A protein surface that mixes exposed aromatic rings with charges of both signs poses a double problem: a binder must cover the rings while finding partners for the polar groups it buries beside them. The target here, a winged helix-turn-helix transcriptional regulator from Streptomycetaceae, presents such a surface, and the binder is a nanobody of 117 residues. All structures and effects described are computed, and none comes from experiment.

Target sequence: MPDRIGRWRRRGSDGDQGRQRDGSSEYLQRNPEKFPMADSDRFLQGIHDVRHLISGEWTWDVLVTLHGGPLHYTILLDAIQSKQNGSGWPGKKHNYLRDGTLNRTLRRLEQGDLVKHNRETEFPYRSAYELTPPAKELLTAMVPVVVWAESNADLVEHARQRRRAEKSGGD

Starting nanobody: QVQLVESGGGLVQAGDSLRLSCAASGRTSSIHAMGWFRQAPGKERERVASIIWKEGRLDYADSVKGRFTISRDNAKRTLYLQMNTLKPEDTAVYYCAAATSDNELYWGQGTQVTVSS

Predicted structure:
Amino acid sequence: MPDRIGRWRRRGSDGDQGRQRDGSSEYLQRNPEKFPMADSDRFLQGIHDVRHLISGEWTWDVLVTLHGGPLHYTILLDAIQSKQNGSGWPGKKHNYLRDGTLNRTLRRLEQGDLVKHNRETEFPYRSAYELTPPAKELLTAMVPVVVWAESNADLVEHARQRRRAEKSGGD
Amino acid sequence: QVQLVESGGGLVQAGDSLRLSCAASGRTSSIHAMGWFRQAPGKERERVASIIWKEGRLDYADSVKGRFTISRDNAKRTLYLQMNTLKPEDTAVYYCAAATSDNELYWGQGTQVTVSS
């Protein structure tokens, strides 16, 4: 019984033996609505795991761009570069994706099985990068988080402005 | 937007060696693979040797393994084919090809290699 929010807070009925009878970590991972916040150690571990899988400044740009289907390297690079109006967040001057950075990002995502690199075995060795099924599921799972950010736009904008003030060294 | 110019063809005798060159110009940074192809009279064009530029992986047709060597000079953007122990069966027009990251193919005009017995 999947739900966008964990169902651990729901009371099981009589046949509630199914709630976590098998108790498997694999089962809990497949049924997120049964992942209660009261089990904070397991929740925290899941958060850490996701954070490490998606680390890197350009990871989300790559994943979202590839959501539209497989792309060759140059098309992927151009698509990301054409959208570089910035996120509004301050940081190093990395508002332009460079070839080396995309290469490292793709390698990391490939090592994590979020992106696959398909290449023909004979000349002209055509290749493309593509989301794996787990990566597509991850993007879908992020939708409630994006909705939360949109619903809290004032909070987000205030945080961005405070960070800009810190970066400028002024008050 | 890539231009390829072959050179080094000619008339040689069986057993001789010959070195072909292919100079690439234009948007050469987009090239991910290059290769040599050949076409004998009345036959279809066939792959002779190819290289994936970044990985350095080499592929050869069985008929030329051990006799031909493909190599590159990245600074000059030049592909080479060293052809040793040439046979009359190697007689053909040899073409350079480049494949780019947007999956486009570019061909040179070809250079004639003729091996007399």
């Amino acid at each position: 019984m999947p739900d966008r929010i964990g169902r651990w807070r729901r009371r099981g009925s009589d046949g509630d033996q199914g709630r976590q009878r098998d108790g498997s970590s694999e089962y809990l991972q497949r049924n997120p609505e049964k992942f209660p916040m009261a089990d904070s150690d397991r929740f925290l571990q899941g958060i850490h795991d996701v954070r490490h899988l998606i680390s890197g400044e350009w990871t989300w740009d790559v994943l979202v761009t590839l959501h539209g289907g497989p792309l060759h390297y140059t098309i992927l690079l151009d698509a990301i570069q054409s959208k570089q109006n910035g996120s509004g967040w301050p940081g190093k001057k990395h508002n332009y994706l460079r070839d080396g950075t995309l290469n490292r990002t793709l390698r990391r995502l490939e090592q994590g099985d979020l992106v696959k690199h398909n290449r023909e075995t004979e000349f002209p060795y055509r290749s493309a990068y593509e989301l794996t099924p787990p990566a597509k599921e991850l993007l879908t799972a992020m939708v409630p988080v994006v909705v939360w950010a949109e619903s809290n736009a004032d909070l987000v904008e205030h945080a961005r402005q405070r960070r800009r003030a810190e970066k400028s060294g002024g008050d | 937007q890539v231009q390829l110019v072959e050179s080094g063809g000619g008339l040689v005798q069986a057993g001789d060696s010959l070195r072909l060159s292919c100079a690439a110009s234009g948007r050469t940074s987009s090239i991910h693979a290059m290769g040599w192809f050949r076409q004998a009279p009345g036959k279809e064009r066939e792959r002779v040797a190819s290289i994936i530029w970044k990985e350095g992986r080499l592929d050869y047709a069985d008929s030329v393994k051990g006799r031909f060597t493909i190599s590159r000079d990245n600074a000059k953007r030049t592909l080479y084919l060293q052809m040793n122990t040439l046979k009359p069966e190697d007689t053909a027009v040899y073409y350079c090809a480049a494949a780019t990251s947007d999956n486009e193919l570019y061909w040179g005009q070809g250079t004639q290699v003729t091996v007399s017995s």

Residues are numbered sequentially along each chain, not by an antibody convention. The site comprises a target loop, R119 to S127, together with H72 and nearby helical residues. In the starting model, binder A33, F37, S50, A97, A99 and L105 surround target F123, while binder S50 and D59 hydrogen-bond to target Y125. Each mutant is built on the best design so far, called the parent sequence.

The first mutant, I52D in CDR2, is a non-event for predicted binding. Isoleucine rests against target Y125; aspartate keeps that contact and adds a salt bridge to target R119. However, binder H32 loses its hydrogen bond to the Y125 backbone, which may offset the gain. The parent sequence stays.

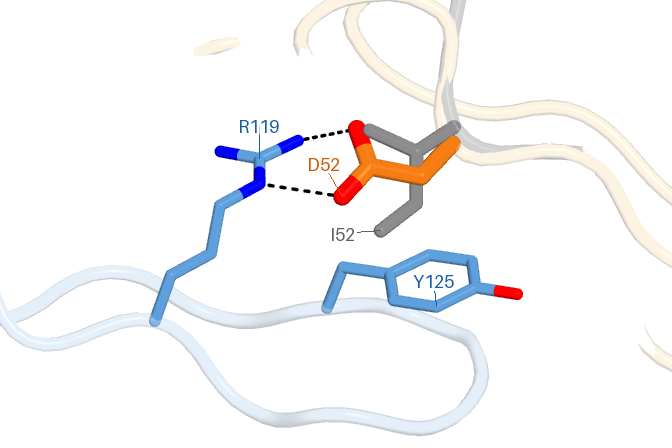
I52D near target R119 and Y125, with the old binder laid onto the new pose; old side chains are gray, new ones orange and target residues blue. In every panel, a dashed line is a polar contact in that particular model; the description keeps to bonds found in a majority of the models.

Judged against the parent sequence, the CDR3 mutant A99E, S101Y, N103E has a looser predicted hold. Binder A99 originally lies against target F123 and P124, S101 grazes target H72 and T74, and binder N103 hydrogen-bonds to H72. The mutant cannot be placed reliably on the target, so its contacts offer no explanation, and it is dropped.

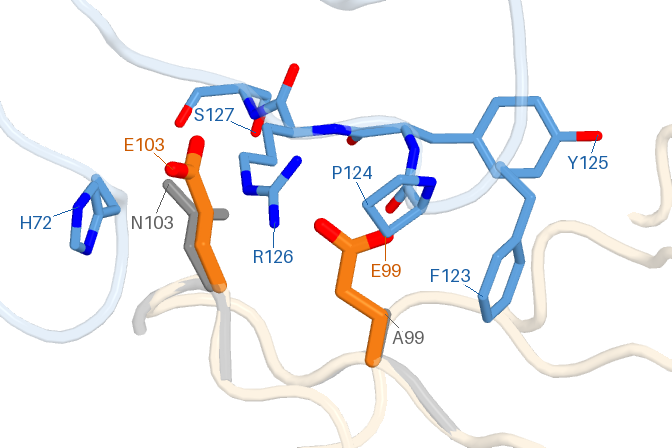
N103E and A99E laid onto the parent pose, near target H72 and F123 to S127.

Combining S50F, R57S and S101A gives a computed loss in affinity. Phenylalanine lacks the hydroxyl that binder S50 offers target Y125, and serine is probably too short to reach the target T121 backbone as R57 does. S101 has little contact to lose. With no dependable pose, these remain inferences.

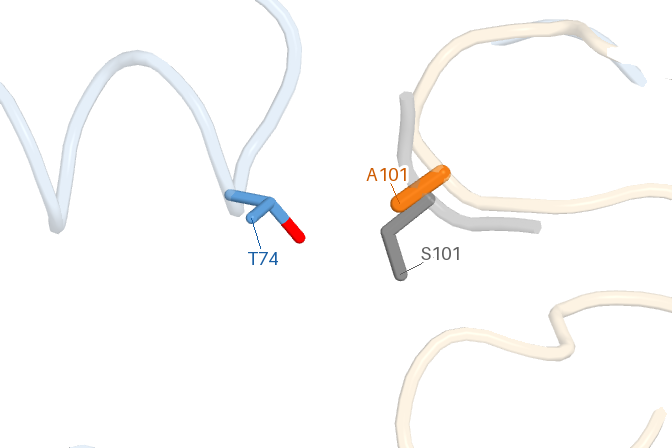
S101A laid onto the parent pose, near target T74.

There is reason to expect that I52L, D59N, A99L and D102F together weaken binding. They alter two binder neighbors of target Y125, enlarge the residue against F123 and P124, and put a ring where D102 only brushes target H72 and T74. No convincing complex emerges to single out a cause.

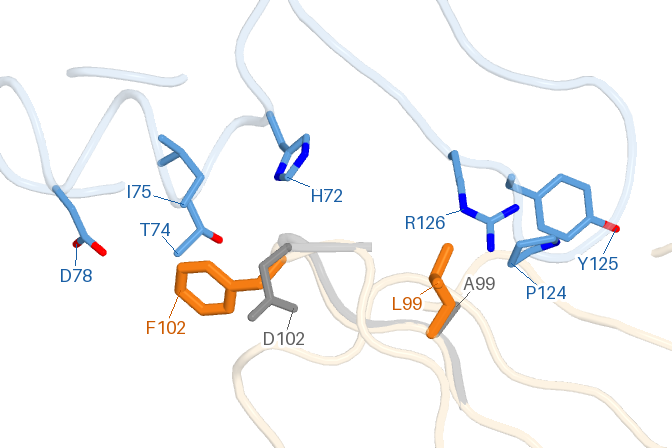
A99L and D102F laid onto the parent pose, near target H72, T74, I75, D78 and P124 to R126.

Relative to the parent sequence, H32N, I52P, A97I, L105F is predicted to bind worse. Binder H32 hydrogen-bonds to the target loop's backbone, I52 touches Y125, and A97 and L105 flank F123. Larger side chains might crowd that ring, and proline might distort CDR2, but the mutant's placement is too uncertain to tell.

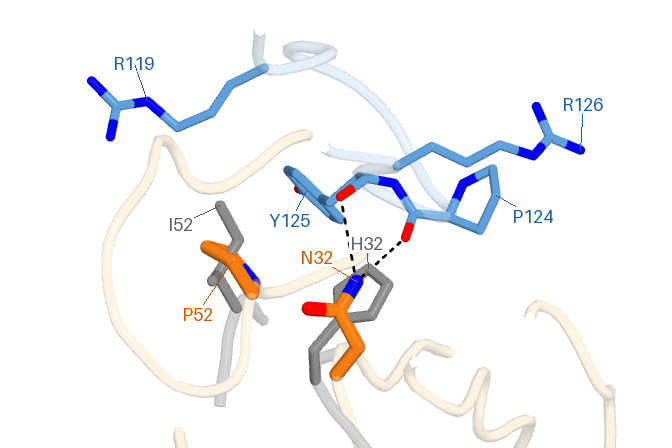
H32N and I52P near target R119 and P124 to R126.

With A99L introduced alone, the computed affinity falls. Alanine fits against target F123 and P124, whereas the leucine mutant finds no well-defined pose. A branched, purely nonpolar side chain seems poorly suited to this spot beside the loop's backbone.

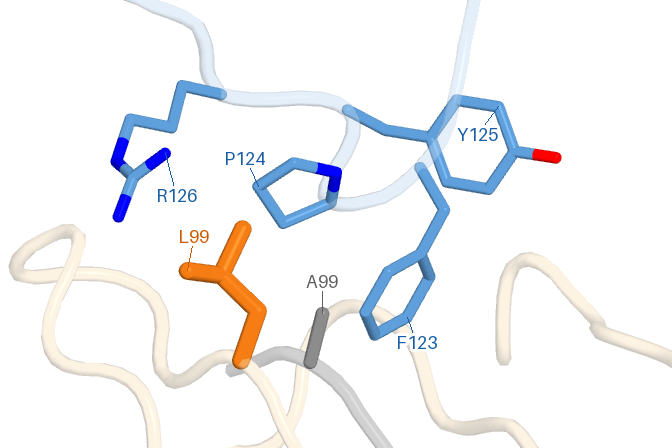
A99L near target F123 to R126.

The mutant M34L, D59T, L105R is a loss for predicted binding. Binder M34 scarcely reaches target F123, but D59 hydrogen-bonds to Y125 and L105 covers F123 and P124. Shortening the former and charging the latter could each be costly, although the model settles on no pose that would show this.

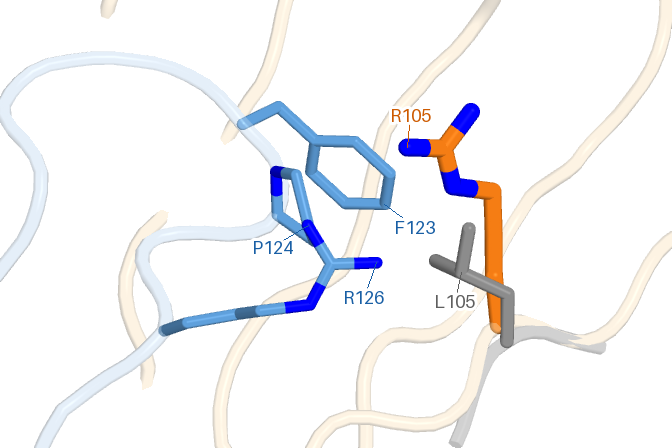
L105R laid onto the parent pose, near target F123, P124 and R126.

With A98G, the modelled hold is neither firmer nor looser. Alanine and glycine both make only glancing contact with target F123, so the methyl group apparently contributes little. The starting design remains the parent sequence.

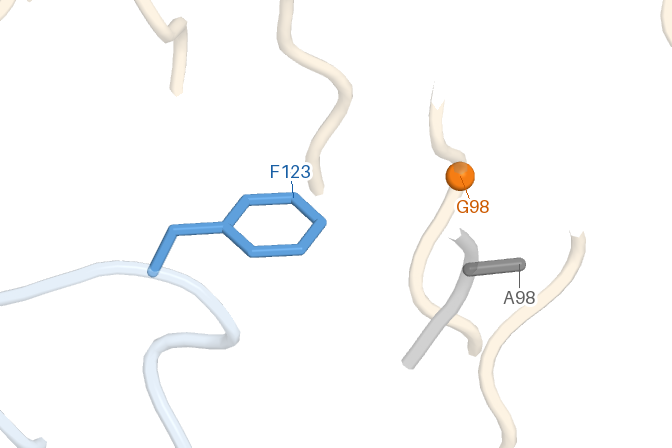
A98G near target F123.

The mutant H32D, K54R, A99E, S101Y shows a computed gain in affinity. Binder E99 retains alanine's contacts with target F123 and P124, extends to Y125, and hydrogen-bonds to the backbone of Y125 and R126. Glutamate suits such a place because its methylenes can lie against rings while its carboxylate accepts bonds from backbone NH groups. Binder D32 gives up histidine's backbone bonds and touches target H72, and Y101 now rests on H72 and T74.

Binder R54, unlike the unengaged lysine, meets target Y73 and forms a salt bridge with target D99, while framework R47 pairs with target E122. No substitution can claim sole credit, and A99E and S101Y fared worse earlier in different company. All four enter the parent sequence.

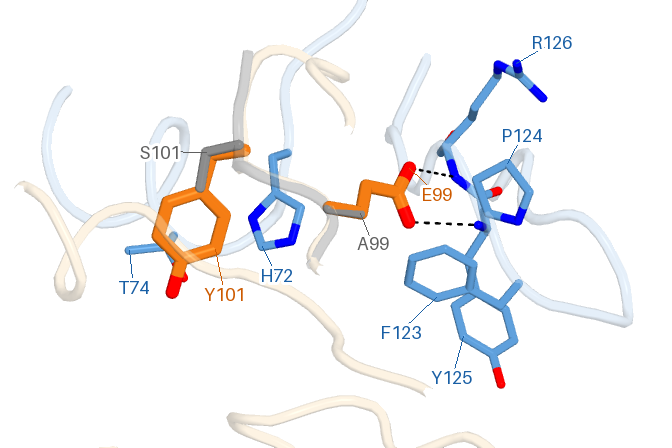
A99E and S101Y near target H72, T74 and F123 to R126, with the old binder laid onto the new pose.

We can expect D32Q, G35Y and R54M together to make binding much weaker. Methionine cannot reproduce binder R54's salt bridge to target D99, glutamine removes the charge beside target H72, and tyrosine adds bulk where G35 just reaches F123. Any of these may matter, since no credible pose is found. The mutant is discarded.

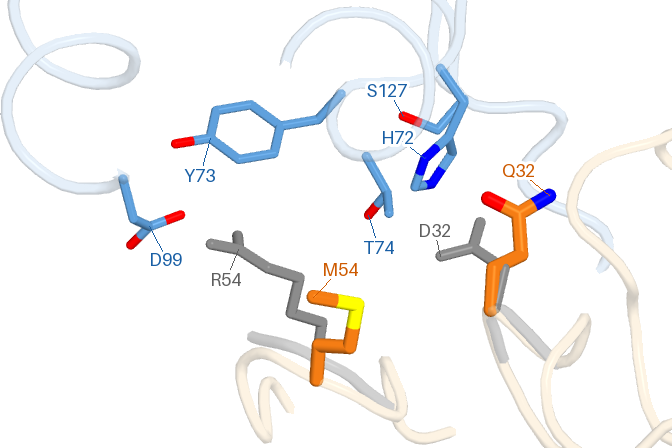
D32Q and R54M laid onto the parent pose, near target H72, Y73, T74, D99 and S127.

Relative to the parent sequence, D102R in CDR3 is predicted to bind far better. The aspartate has no stable contact, whereas arginine lies along target Y73 and T74 and forms a salt bridge with target D99. A long, positive side chain plausibly suits this patch, where a ring adjoins an acid. Binder R54 relinquishes Y73 and D99 and now sits near the like charge of target R107, while binder D32 gains a salt bridge to target R119 and a hydrogen bond to S127. D102R is carried forward.

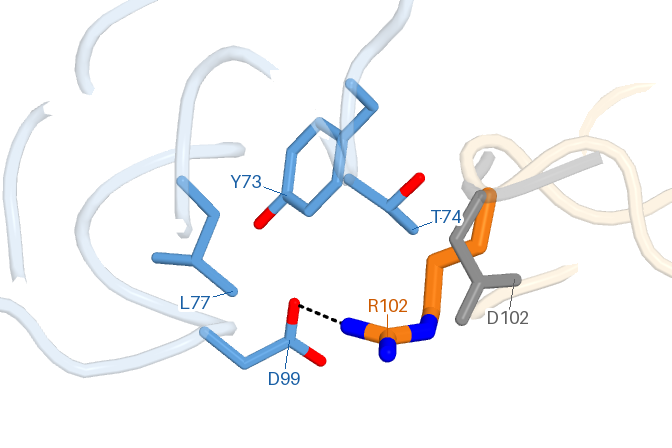
D102R near target Y73, T74, L77 and D99, with the old binder laid onto the new pose.

With I52L introduced, the predicted affinity holds steady. Both isomers lie against target R119 and Y125, suggesting that the branch point matters little here. The parent sequence keeps isoleucine.

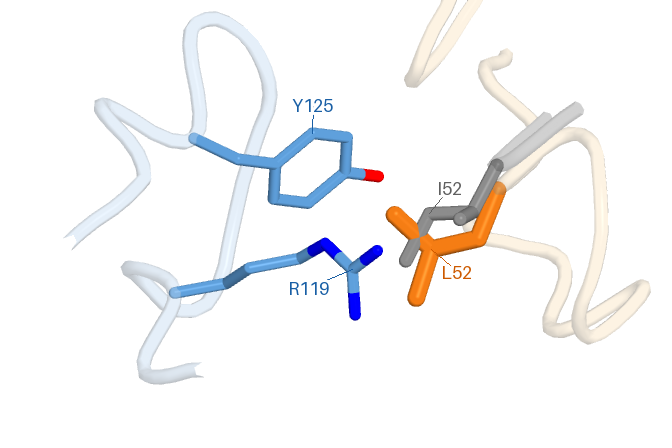
I52L near target R119 and Y125.

The combination I52L, W53L, N103E is a gain for predicted binding. Binder E103 preserves asparagine's hydrogen bonds to target H72 and the S127 backbone and adds a salt bridge to target R126. L52 keeps its predecessor's contacts, and neither residue at 53 engages the target steadily. Binder D32 loses its bond to S127. The new charge pair is the likeliest explanation, although N103E is never tested alone and W53L could act indirectly. All three join the parent sequence.

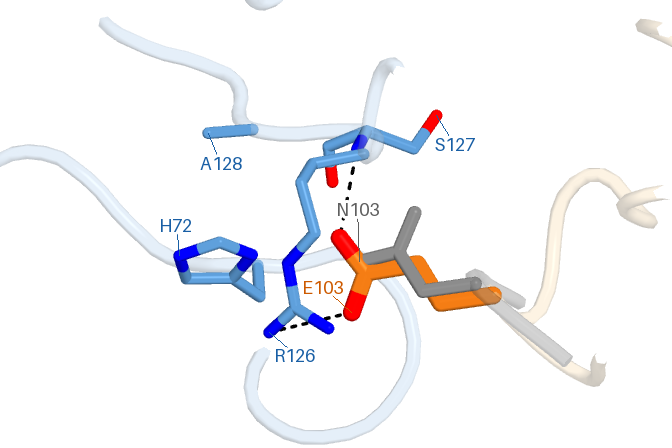
N103E near target H72, R126, S127 and A128.

Judged against this parent, S50G, E55Y, R57E has a looser modelled grip. Binder G50 bonds to target Y125 through its backbone but loses serine's packing on F123 and Y125. Y55 touches target R119 and hydrogen-bonds to target E110, at the price of the R119 salt bridge. E57 loses arginine's bonds to the backbone of target E120 and T121, presumably because a carboxylate cannot donate to carbonyls. Binder D32 and E103 also lose their salt bridges, and the mutant is set aside.

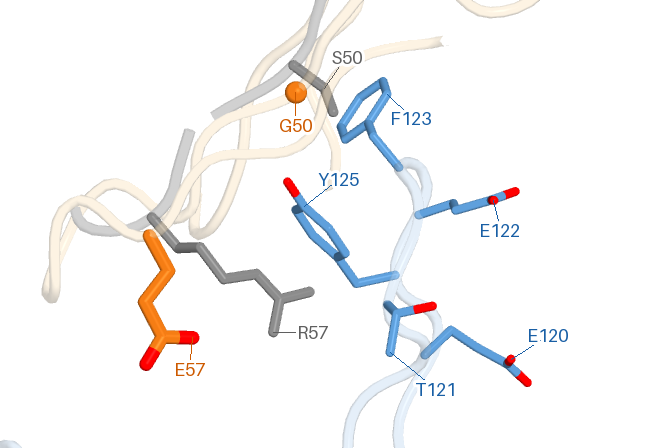
S50G and R57E near target E120 to F123 and Y125.

The mutant L52Q, E99M, Y101A, E103L shows a large computed loss in affinity. It removes the binder carboxylates at 99 and 103 that engage the target loop, and makes the contact with target R119 and Y125 more polar. It also deletes the ring of binder Y101, which in the parent touches target Y73, D99 and N103 and hydrogen-bonds to D99. No trustworthy pose remains to apportion the loss.

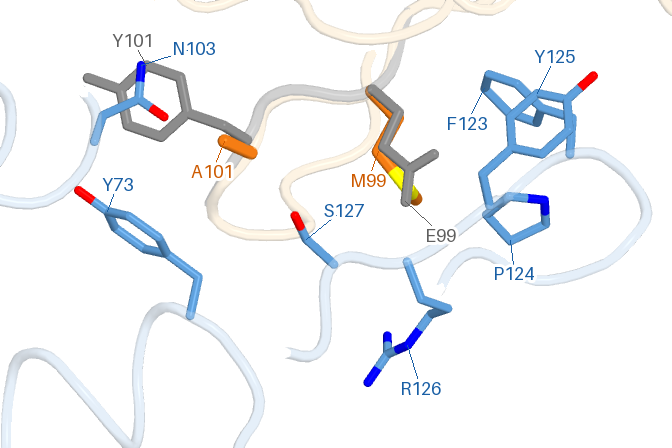
E99M and Y101A laid onto the parent pose, near target Y73, N103 and F123 to S127.

The best design therefore carries H32D, I52L, W53L, K54R, A99E, S101Y, D102R and N103E. Its interface is modelled with confidence, and it is predicted to bind far better than the starting nanobody.

Final sequence: QVQLVESGGGLVQAGDSLRLSCAASGRTSSIDAMGWFRQAPGKERERVASILLREGRLDYADSVKGRFTISRDNAKRTLYLQMNTLKPEDTAVYYCAAETYREELYWGQGTQVTVSS

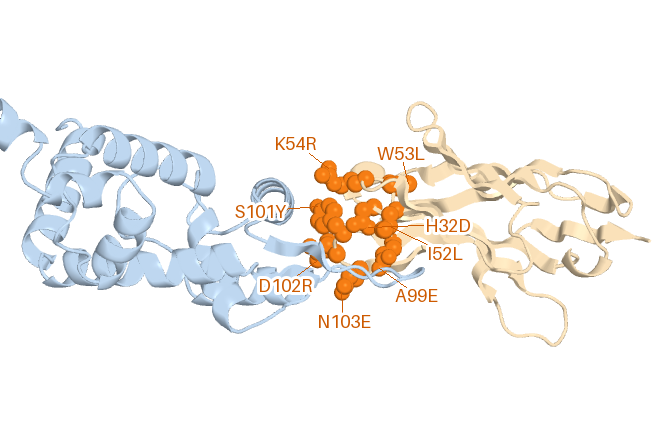
The final complex, with the target pale blue, the binder pale orange and side chains that differ from the start as orange spheres.

The predictions favor a binder that encloses target F123 and Y125 and answers the charges around them. The rings are covered by binder A33, F37, A97, L105 and leucine or isoleucine at 52, with S50 and D59 hydrogen-bonding to Y125. The best-supported single choice is arginine at binder 102, facing target Y73 and D99, with Y101 alongside. As parts of combinations, the models also favor acids at binder 32 and 55 for target R119, glutamate at 103 for R126, and E99 and R57 for the loop's backbone. They disfavor leucine at binder 99 and, less certainly, combinations that add bulk around F123 or strip away these polar partners.